# Minibinder variants against an endonuclease/exonuclease/phosphatase domain-containing protein

Target sequence: MTTLKIATYNIHKGFSQFNRRVVLHELRERLRELDADILFLQEVQGEHTGHVQRHADYPSGPQHVFLADEFWAHHAYGMNAVYDEGHHGNAILSRFPIVQTFNKDVSAHRFESRGLLHCEVDMDGVRVHCLCAHFGLFAKGKRVQTRALVEYVLNEIPAGAPLLIAGDFNDWRNQLSLTLAHEIGVQDVFDRQEGKPARSFPSRVPLFRLDRIYVRGFKVQSCDVHIGGKWLRLSDHAALSAQLERQ

Starting binder sequence: MLTEKDKRTIRAELRKAYAAQNSMAISNLFKRVIAKKIKQGATLKDFRKIAQQFINLLIEAEEEQ

This is the structural model for those sequences.
């Protein structure tokens, strides 16, 4: 019986709430304590690939590499927003080999660059499909992004394949989970365990259910929302984790 | 609870955020609203109602687009 722990976290580009200080070292320690096999990250600051070659003094390596360190040997980054000073996007960190990586552009508006980061992970010979998403705030954009996610899964991922979808969906109306359950057969882990999605934002006073973990082909053994204590001064989102069992 | 003055201020800020297509401004606005109500002594039960009022104002702003 093989178990799998996963987590999702919008890391706010490595800054505390309201961008008051850099918290990357504290963040790495808290992520290691989660002991997740696969970690889905949003708002990850990467590099500015075009400027690195011209400026030796550009900031050092991408945040996903720093956070992965020796703990997650495999990682992928999906570059979504590009600007003069750098870029950011989604990342997946994995204990298991990542055998394929794709980043699907799902931008609904030219000023809101969003992607679906898709990794195929080899979990002891079983191909597990992992999607990391960060949806926009505007309703029209979210509808486009929801349709793109559904169509991507139906067209690009084998029917019945084990599937993990996690991220920050900005779904304050709480409308996404029913659509995904109906269209692609995934279930929110917190909805399954507690009858409703997790409250994850703002992390100091959790009110909105923005961050989600959706699964297909797994039993949910437990799930947690990581707030308070050592998490209090980190990101403005809470981290979510789930302990899963392969079916 | 949001007062009528709170709602007028939030509507104005949402219009500015939509006109500028600045989604970060919306998230920051909500955090500021919560911070203000914490200083005014709001309870957890109050915040769930405030969040619903804020969602209703977001829907208004979206429909004005």
């Amino acid at each position: 019986m093989t178990t799998l722990k996963i987590a999702t976290y919008n890391i706010h580009k490595g800054f505390s709430q309201f961008n008051r200080r850099v918290v990357l070292h504290e963040l790495r320690e808290r992520l290691r304590e989660l002991d997740a096999d696969i970690l889905f990250l949003q708002e990850v600051q990467g590099e500015h690939t075009g400027h690195v070659q011209r400026h030796a003094d550009y900031p050092s390596g991408p945040q996903h590499v720093f956070l992965a360190d020796e703990f997650w040997a495999h990682h992928a980054y999906g570059m979504n927003a590009v600007y003069d000073e750098g870029h950011h996007g989604n990342a997946i960190l994995s204990r298991f080999p990542i055998v394929q990586t794709f980043n699907k552009d799902v931008s609904a508006h030219r000023f809101e660059s969003r992607g679906l980061l898709h990794c195929e992970v080899d979990m002891d010979g079983v191909r597990v499909h992992c999607l990391c998403a960060h949806f926009g705030l505007f309703a029209k954009g979210k509808r486009v992004q929801t349709r793109a996610l559904v169509e991507y899964v139906l067209n690009e991922i084998p029917a019945g394949a084990p599937l993990l979808i996690a991220g920050d969906f900005n779904d304050w109306r709480n409308q996404l989970s029913l659509t995904l359950a109906h269209e692609i057969g995934v279930q929110d882990v917190f909805d399954r365990q507690e009858g409703k999605p997790a409250r994850s934002f703002p992390s100091r006073v959790p009110l909105f259910r923005l961050d989600r973990i959706y699964v297909r082909g797994f039993k949910v053994q437990s799930c947690d929302v990581h707030i308070g204590g050592k998490w209090l001064r980190l990101s403005d989102h809470a981290a979510l984790s789930a302990q899963l069992e392969r079916q | 609870m949001l007062t009528e003055k709170d709602k007028r201020t939030i509507r104005a800020e949402l219009r500015k955020a939509y006109a500028a297509q600045n989604s970060m401004a919306i998230s920051n606005l909500f955090k500021r609203v919560i911070a203000k109500k914490i200083k005014q002594g709001a309870t957890l039960k109050d915040f769930r109602k405030i969040a619903q009022q804020f969602i209703n104002l977001l829907i208004e702003a979206e429909e004005e687009q």

Nothing here is measured; every structure and every effect on binding is a computed prediction.

## 1. L44I+I55W

Both replacements lie in helix 3 of the starting binder, the first reference, which has no reliable placement on the target and so no assignable contacts. The model suggests that L44I+I55W leaves affinity lower than before. The variant cannot be placed reliably either, so contacts do not explain the result, and neither replacement is kept.

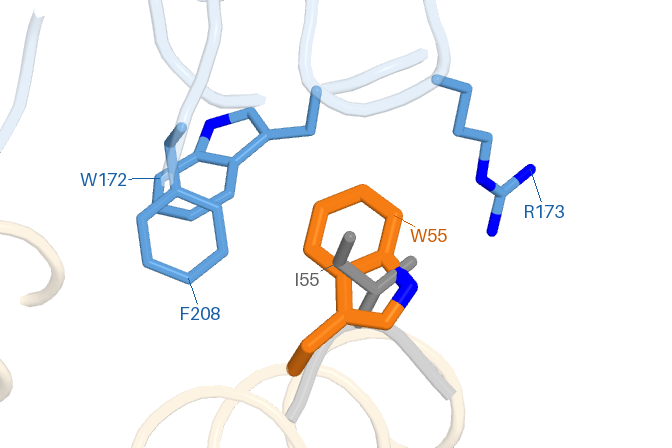
I55W near target W172, R173 and F208, with the old side chain in gray, the new one in orange and target residues in blue. Each close-up shows one of several predicted models, with close polar atoms joined by dashes; a bond that most other predictions lack is treated as absent in the text.

## 2. I55L

I55 in helix 3, still without defined contacts, becomes its isomer leucine. In the predictions, the I55L variant looks like a far better binder than the reference, and takes its place. The binder now adopts a definite position, with L55 against target W172. Leucine branches farther from the backbone and favors helices more than isoleucine does, which may help it fit against the indole ring.

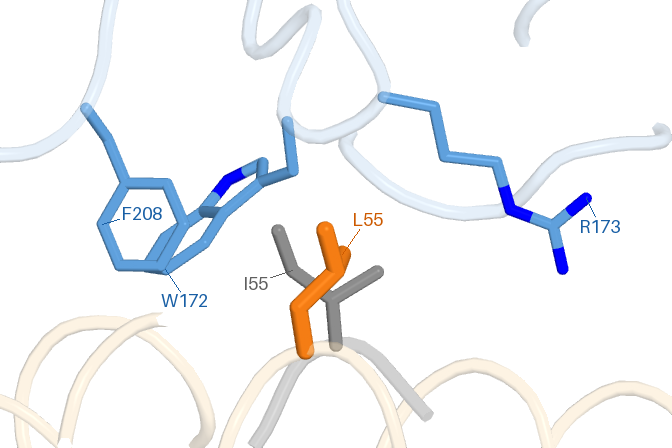
I55L with target W172, R173 and F208.

## 3. F47L

F47 in helix 3, which rests on target V205 and L207, becomes leucine. The replacement is predicted to boost affinity and is carried forward.

L47 keeps the same partners. Elsewhere, binder S23, R48 and L55 gain contact with target F138, R199 and F208, respectively, while binder Q21 leaves target H109 and F138, and the S23 backbone loses its hydrogen bond to target E112. The smaller side chain may let the binder settle differently against this aliphatic patch.

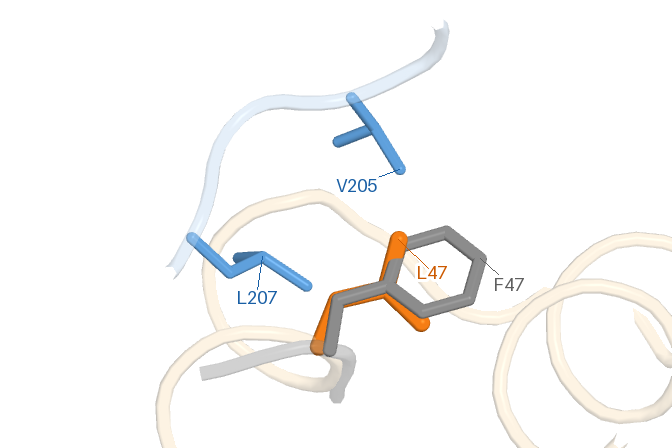
F47L with target V205 and L207.

## 4. I59V

I59 in helix 3 lies against target R173, and valine shortens it by one carbon. The model suggests that I59V lowers affinity, so isoleucine stays. V59 still touches R173, and the contacts alone do not account for the drop. Possibly the shorter side chain covers less of the arginine's hydrocarbon stem.

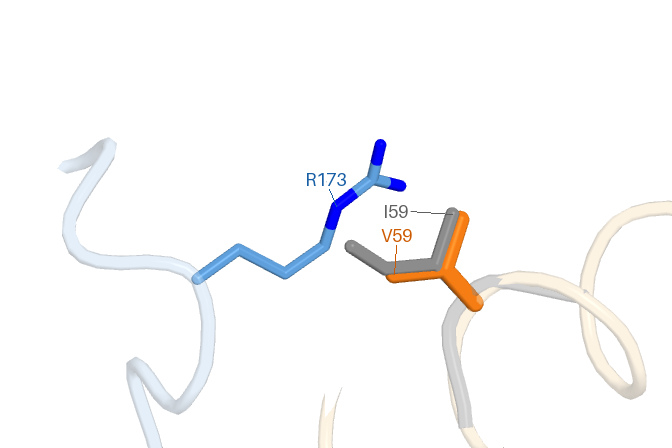
I59V beside target R173.

## 5. F30L+I59V

This variant pairs I59V, next to target R173, with a replacement of F30, a helix 2 residue nestled among target W172, F201, P202, L207 and F208. As modelled, it looks like a worse binder than the reference and is set aside.

L30 no longer reaches P202 or L207, while V59 stays on R173. Binder L47, F54 and L55 also lose target V205, W172 and F208, respectively. Leucine probably fills this hydrophobic site less completely, but I59V is already unfavorable alone, so the share due to F30L is uncertain.

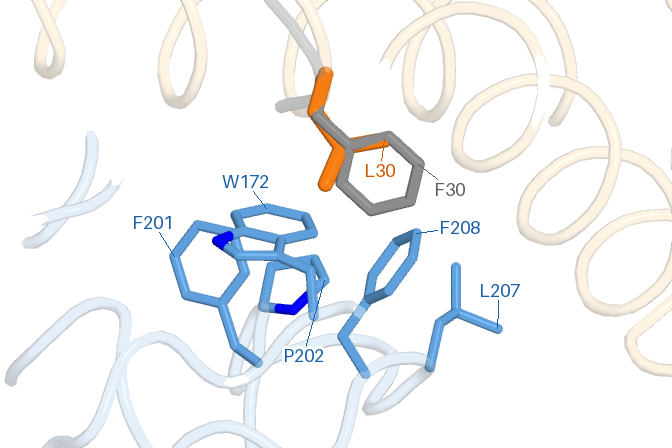
F30L among target W172, F201, P202, L207 and F208.

## 6. I34T

I34 in helix 2, in contact with target L207, becomes the smaller, more polar threonine. The replacement is expected to spare affinity, and the reference keeps I34. T34 only grazes target P202 and L207, which suggests that close hydrophobic contact at this position contributes little.

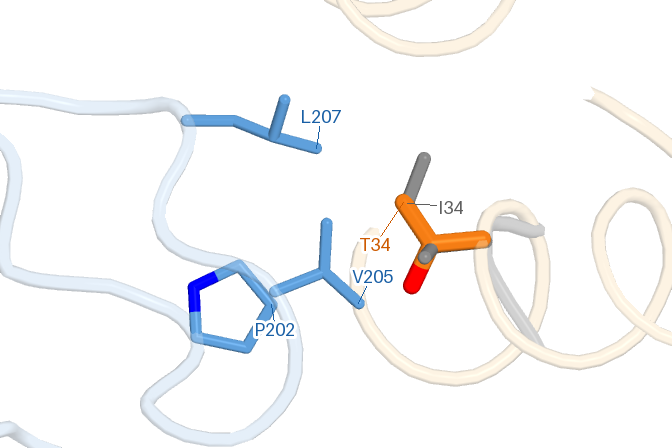
I34T with target P202, V205 and L207.

## 7. E63D

E63, late in helix 3, has no lasting contact with the target; aspartate keeps its charge on a shorter side chain. The model suggests that E63D leaves affinity lower than before, and it is not kept.

D63 forms a salt bridge with target R173, but binder F30 loses contact with target W172. The new ion pair may be worth less than that aromatic contact, and aspartate is also less suited to a helix than glutamate.

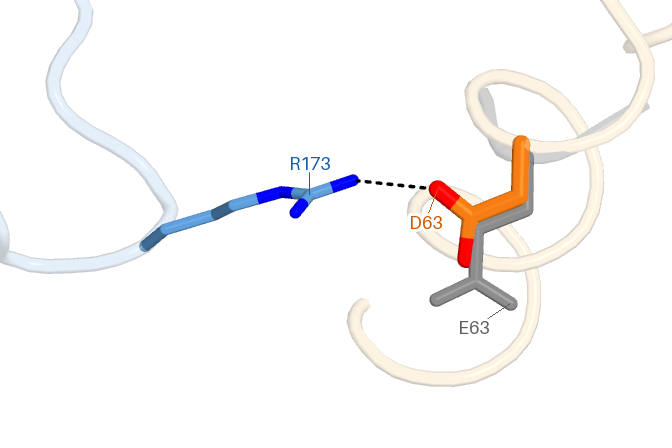
E63D beside target R173.

## 8. L58V

L58 in helix 3, which leans on target W172, becomes valine. The L58V variant is computed to be a worse binder than the reference, so leucine stays. V58 makes no persistent target contact, and binder F30 and L47 lose target W172 and V205, respectively. Valine seems too short to reach across, and its branching near the backbone may disturb how the helix sits.

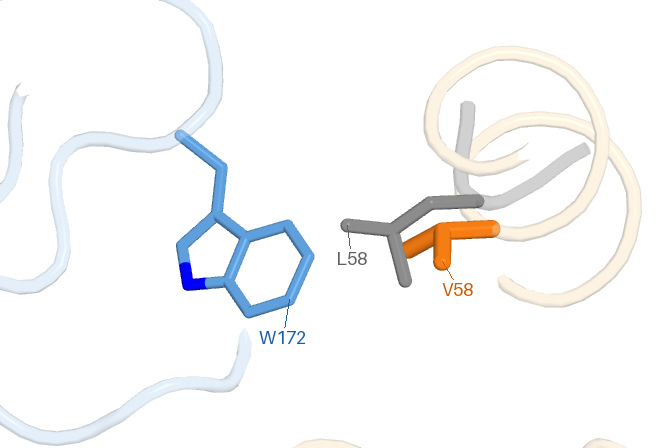
L58V beside target W172.

## 9. I26V

I26 in helix 2 sits against target L137 and F138 and is trimmed to valine. The replacement boosts predicted affinity and joins the reference.

V26 keeps both partners. Binder Q21 regains target H109 and F138, and the binder's S23 backbone again hydrogen-bonds to target E112, although S23 leaves target F138 and binder R48 leaves target R199. A little less bulk may let the start of helix 2 and the preceding loop lie more comfortably on the target.

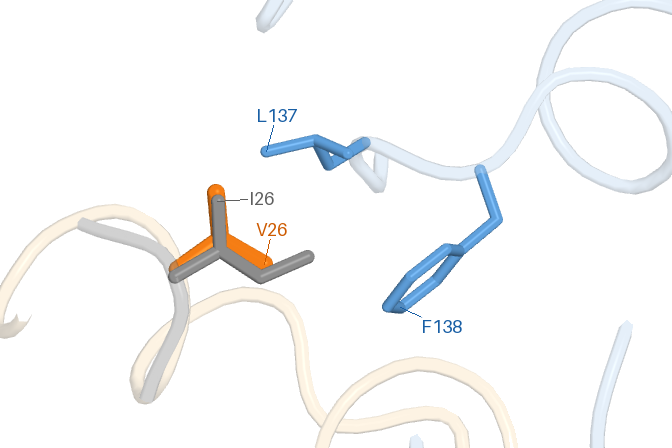
I26V with target L137 and F138.

## 10. Y18F+V26A

Binder Y18 in helix 1, touching target F138, loses its hydroxyl, while V26, touching target L137 and F138, shrinks to alanine. The model suggests that the pair leaves affinity lower than before, and the reference stands.

Binder F18 still meets F138, whereas A26 reaches only L137. Alanine may be too small to cover this patch, though the two replacements are not tested separately.

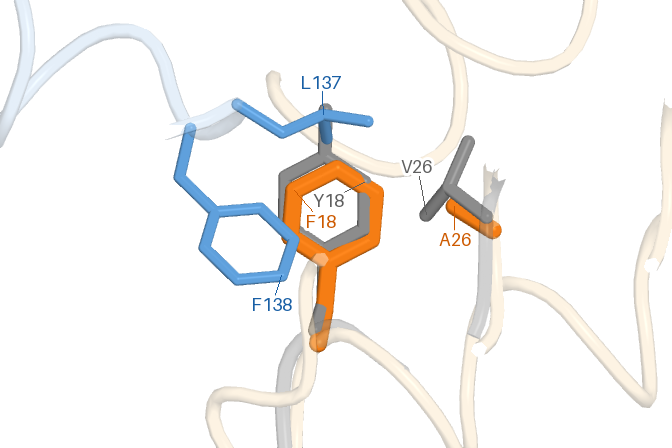
Y18F+V26A with target L137 and F138.

## 11. K31R

K31 in helix 2, which lies along target F18, F201 and D236 and forms a salt bridge with D236, becomes arginine. In the model, the K31R variant looks like neither a better nor a worse binder than the reference, so lysine stays.

R31 retains F201 and the salt bridge, trades target F18 for P202, and hydrogen-bonds to the backbone of target Q17. The positive charge common to both residues probably matters more than these details.

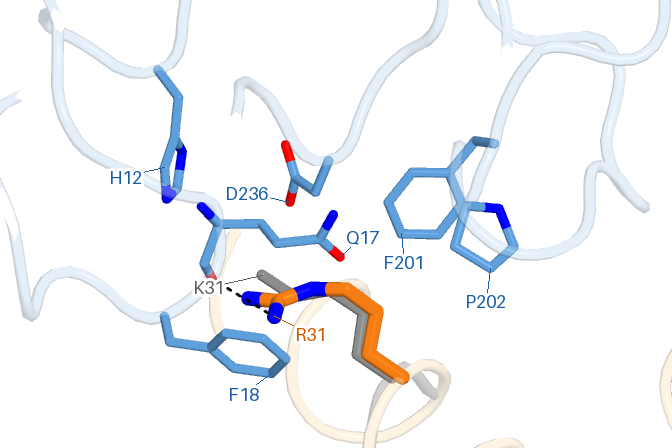
K31R with target H12, Q17, F18, F201, P202 and D236.

## 12. Y18V+A20L

Both replacements are in helix 1, where binder Y18 rests on target F138 and A20 just brushes target F111. Together they are predicted to boost affinity, and both are carried forward.

V18 still meets F138, while L20 has no stable target partner. Binder E62 gains contact with F138, and binder L58 loses target W172. A smaller residue at 18 might make room around F138, but the contacts give no clear explanation, and neither replacement can be credited alone.

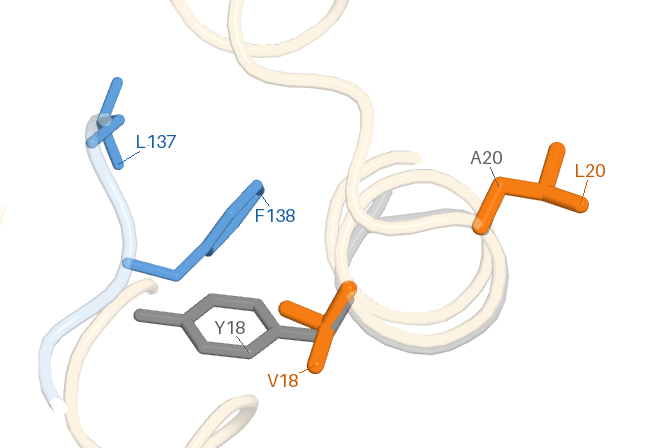
Y18V+A20L with target L137 and F138.

## 13. A35S

A35 in helix 2, in marginal contact with target R204, gains a hydroxyl as serine. The model suggests that A35S leaves affinity where it was, and alanine is retained. S35 touches R204 just as lightly, so the position is probably too peripheral for this small change to register.

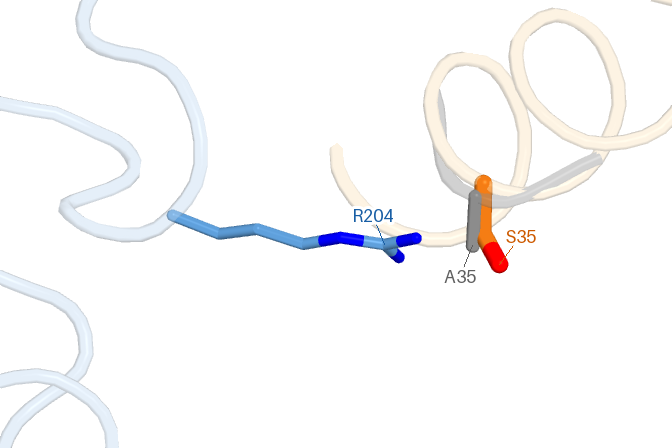
A35S beside target R204.

## 14. Q65R

Q65, the binder's last residue, lies beyond helix 3 without a regular target partner and becomes arginine. The Q65R variant is predicted to bind about as well as the reference, which is unchanged. R65 does not engage the target either, so its added charge presumably has little to act on.

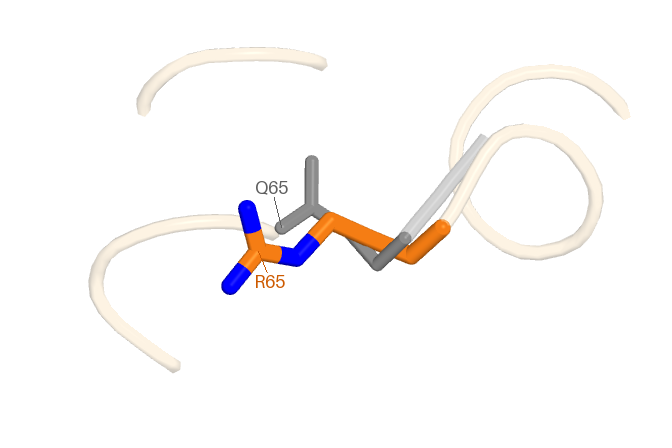
Q65R, with no target residue near enough to be drawn.

## 15. V26L

V26 in helix 2, against target L137 and F138, becomes leucine. The replacement is expected to compromise affinity, so valine stays.

L26 keeps both neighbors, but binder F30 and F54 lose target W172, and binder K31 no longer lies closely against target D236. The longer side chain may nudge the binder out of position. Since the predictions prefer valine to isoleucine, to leucine and to the alanine-containing pair, this site appears to have a narrow size preference.

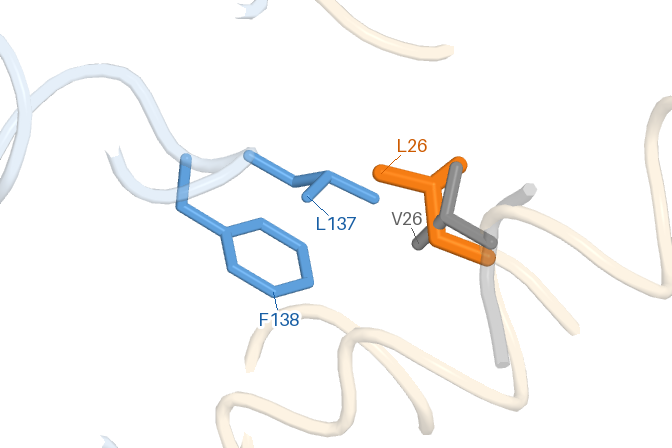
V26L with target L137 and F138.

## 16. N22T+S27H

Binder N22, in the loop before helix 2, skims target E112 and F138, and S27 in helix 2 lightly touches target L137, W172 and F201. The model suggests that N22T+S27H leaves affinity about where it was, and neither replacement is adopted.

T22 remains at the fringe. H27 sits firmly against L137, W172 and F201 and hydrogen-bonds to target N170, while binder V26 gains W172. The cost of burying a polar histidine may offset these contacts, or the two replacements may cancel.

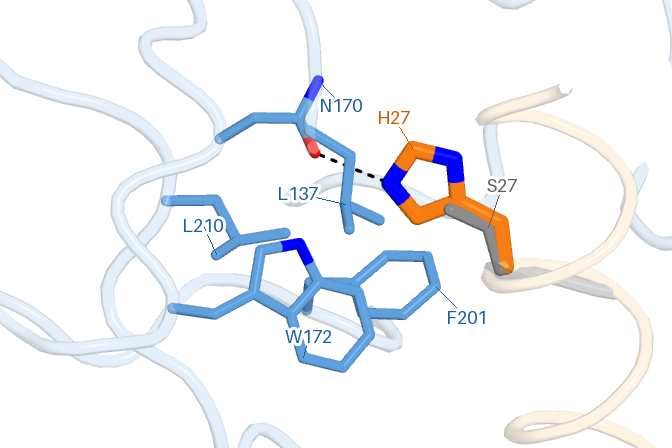
S27H with target L137, N170, W172, F201 and L210.

## The final design and what the target favors

The best design overall is variant 12, which carries Y18V+A20L+I26V+F47L+I55L. It has a confidently modelled interface and is predicted to bind far better than the start.

Final binder sequence: MLTEKDKRTIRAELRKAVALQNSMAVSNLFKRVIAKKIKQGATLKDLRKIAQQFLNLLIEAEEEQ

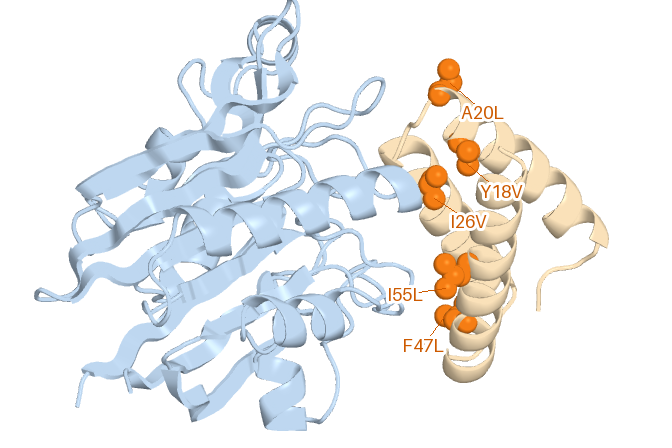
The whole final complex, with the target in pale blue, the binder in pale orange and side chains that differ from the start as orange spheres.

The predictions favor a hydrophobic face on helices 2 and 3, fitted to the target's loops. Binder F30 sits among target W172, F201, P202, L207 and F208, and binder A51, F54 and L55 adjoin the same patch. Leucine at 55 gives the largest predicted gain, and leucine is preferred to phenylalanine at 47, against target V205 and L207. Binder V18, Q21, V26 and L58 cover the patch formed by target L137 and F138, with valine the best residue tried at 26.

Polar contacts border this face. Binder S23 hydrogen-bonds to target E112, lysine or arginine at 31 pairs with target D236, and binder E62 forms a salt bridge with target R173, which binder I59 also contacts.

The predictions argue against shortening binder L58 or I59 to valine, placing leucine at 26, or using aspartate at 63. Tryptophan at 55, leucine at 30 and alanine at 26 are also suspect, though each appears only in a pair. The replacements tried at 34, 35 and 65 make little difference. An added hydrogen bond or salt bridge does not by itself ensure a predicted gain, and the favored variants mainly adjust the size and shape of hydrophobic side chains.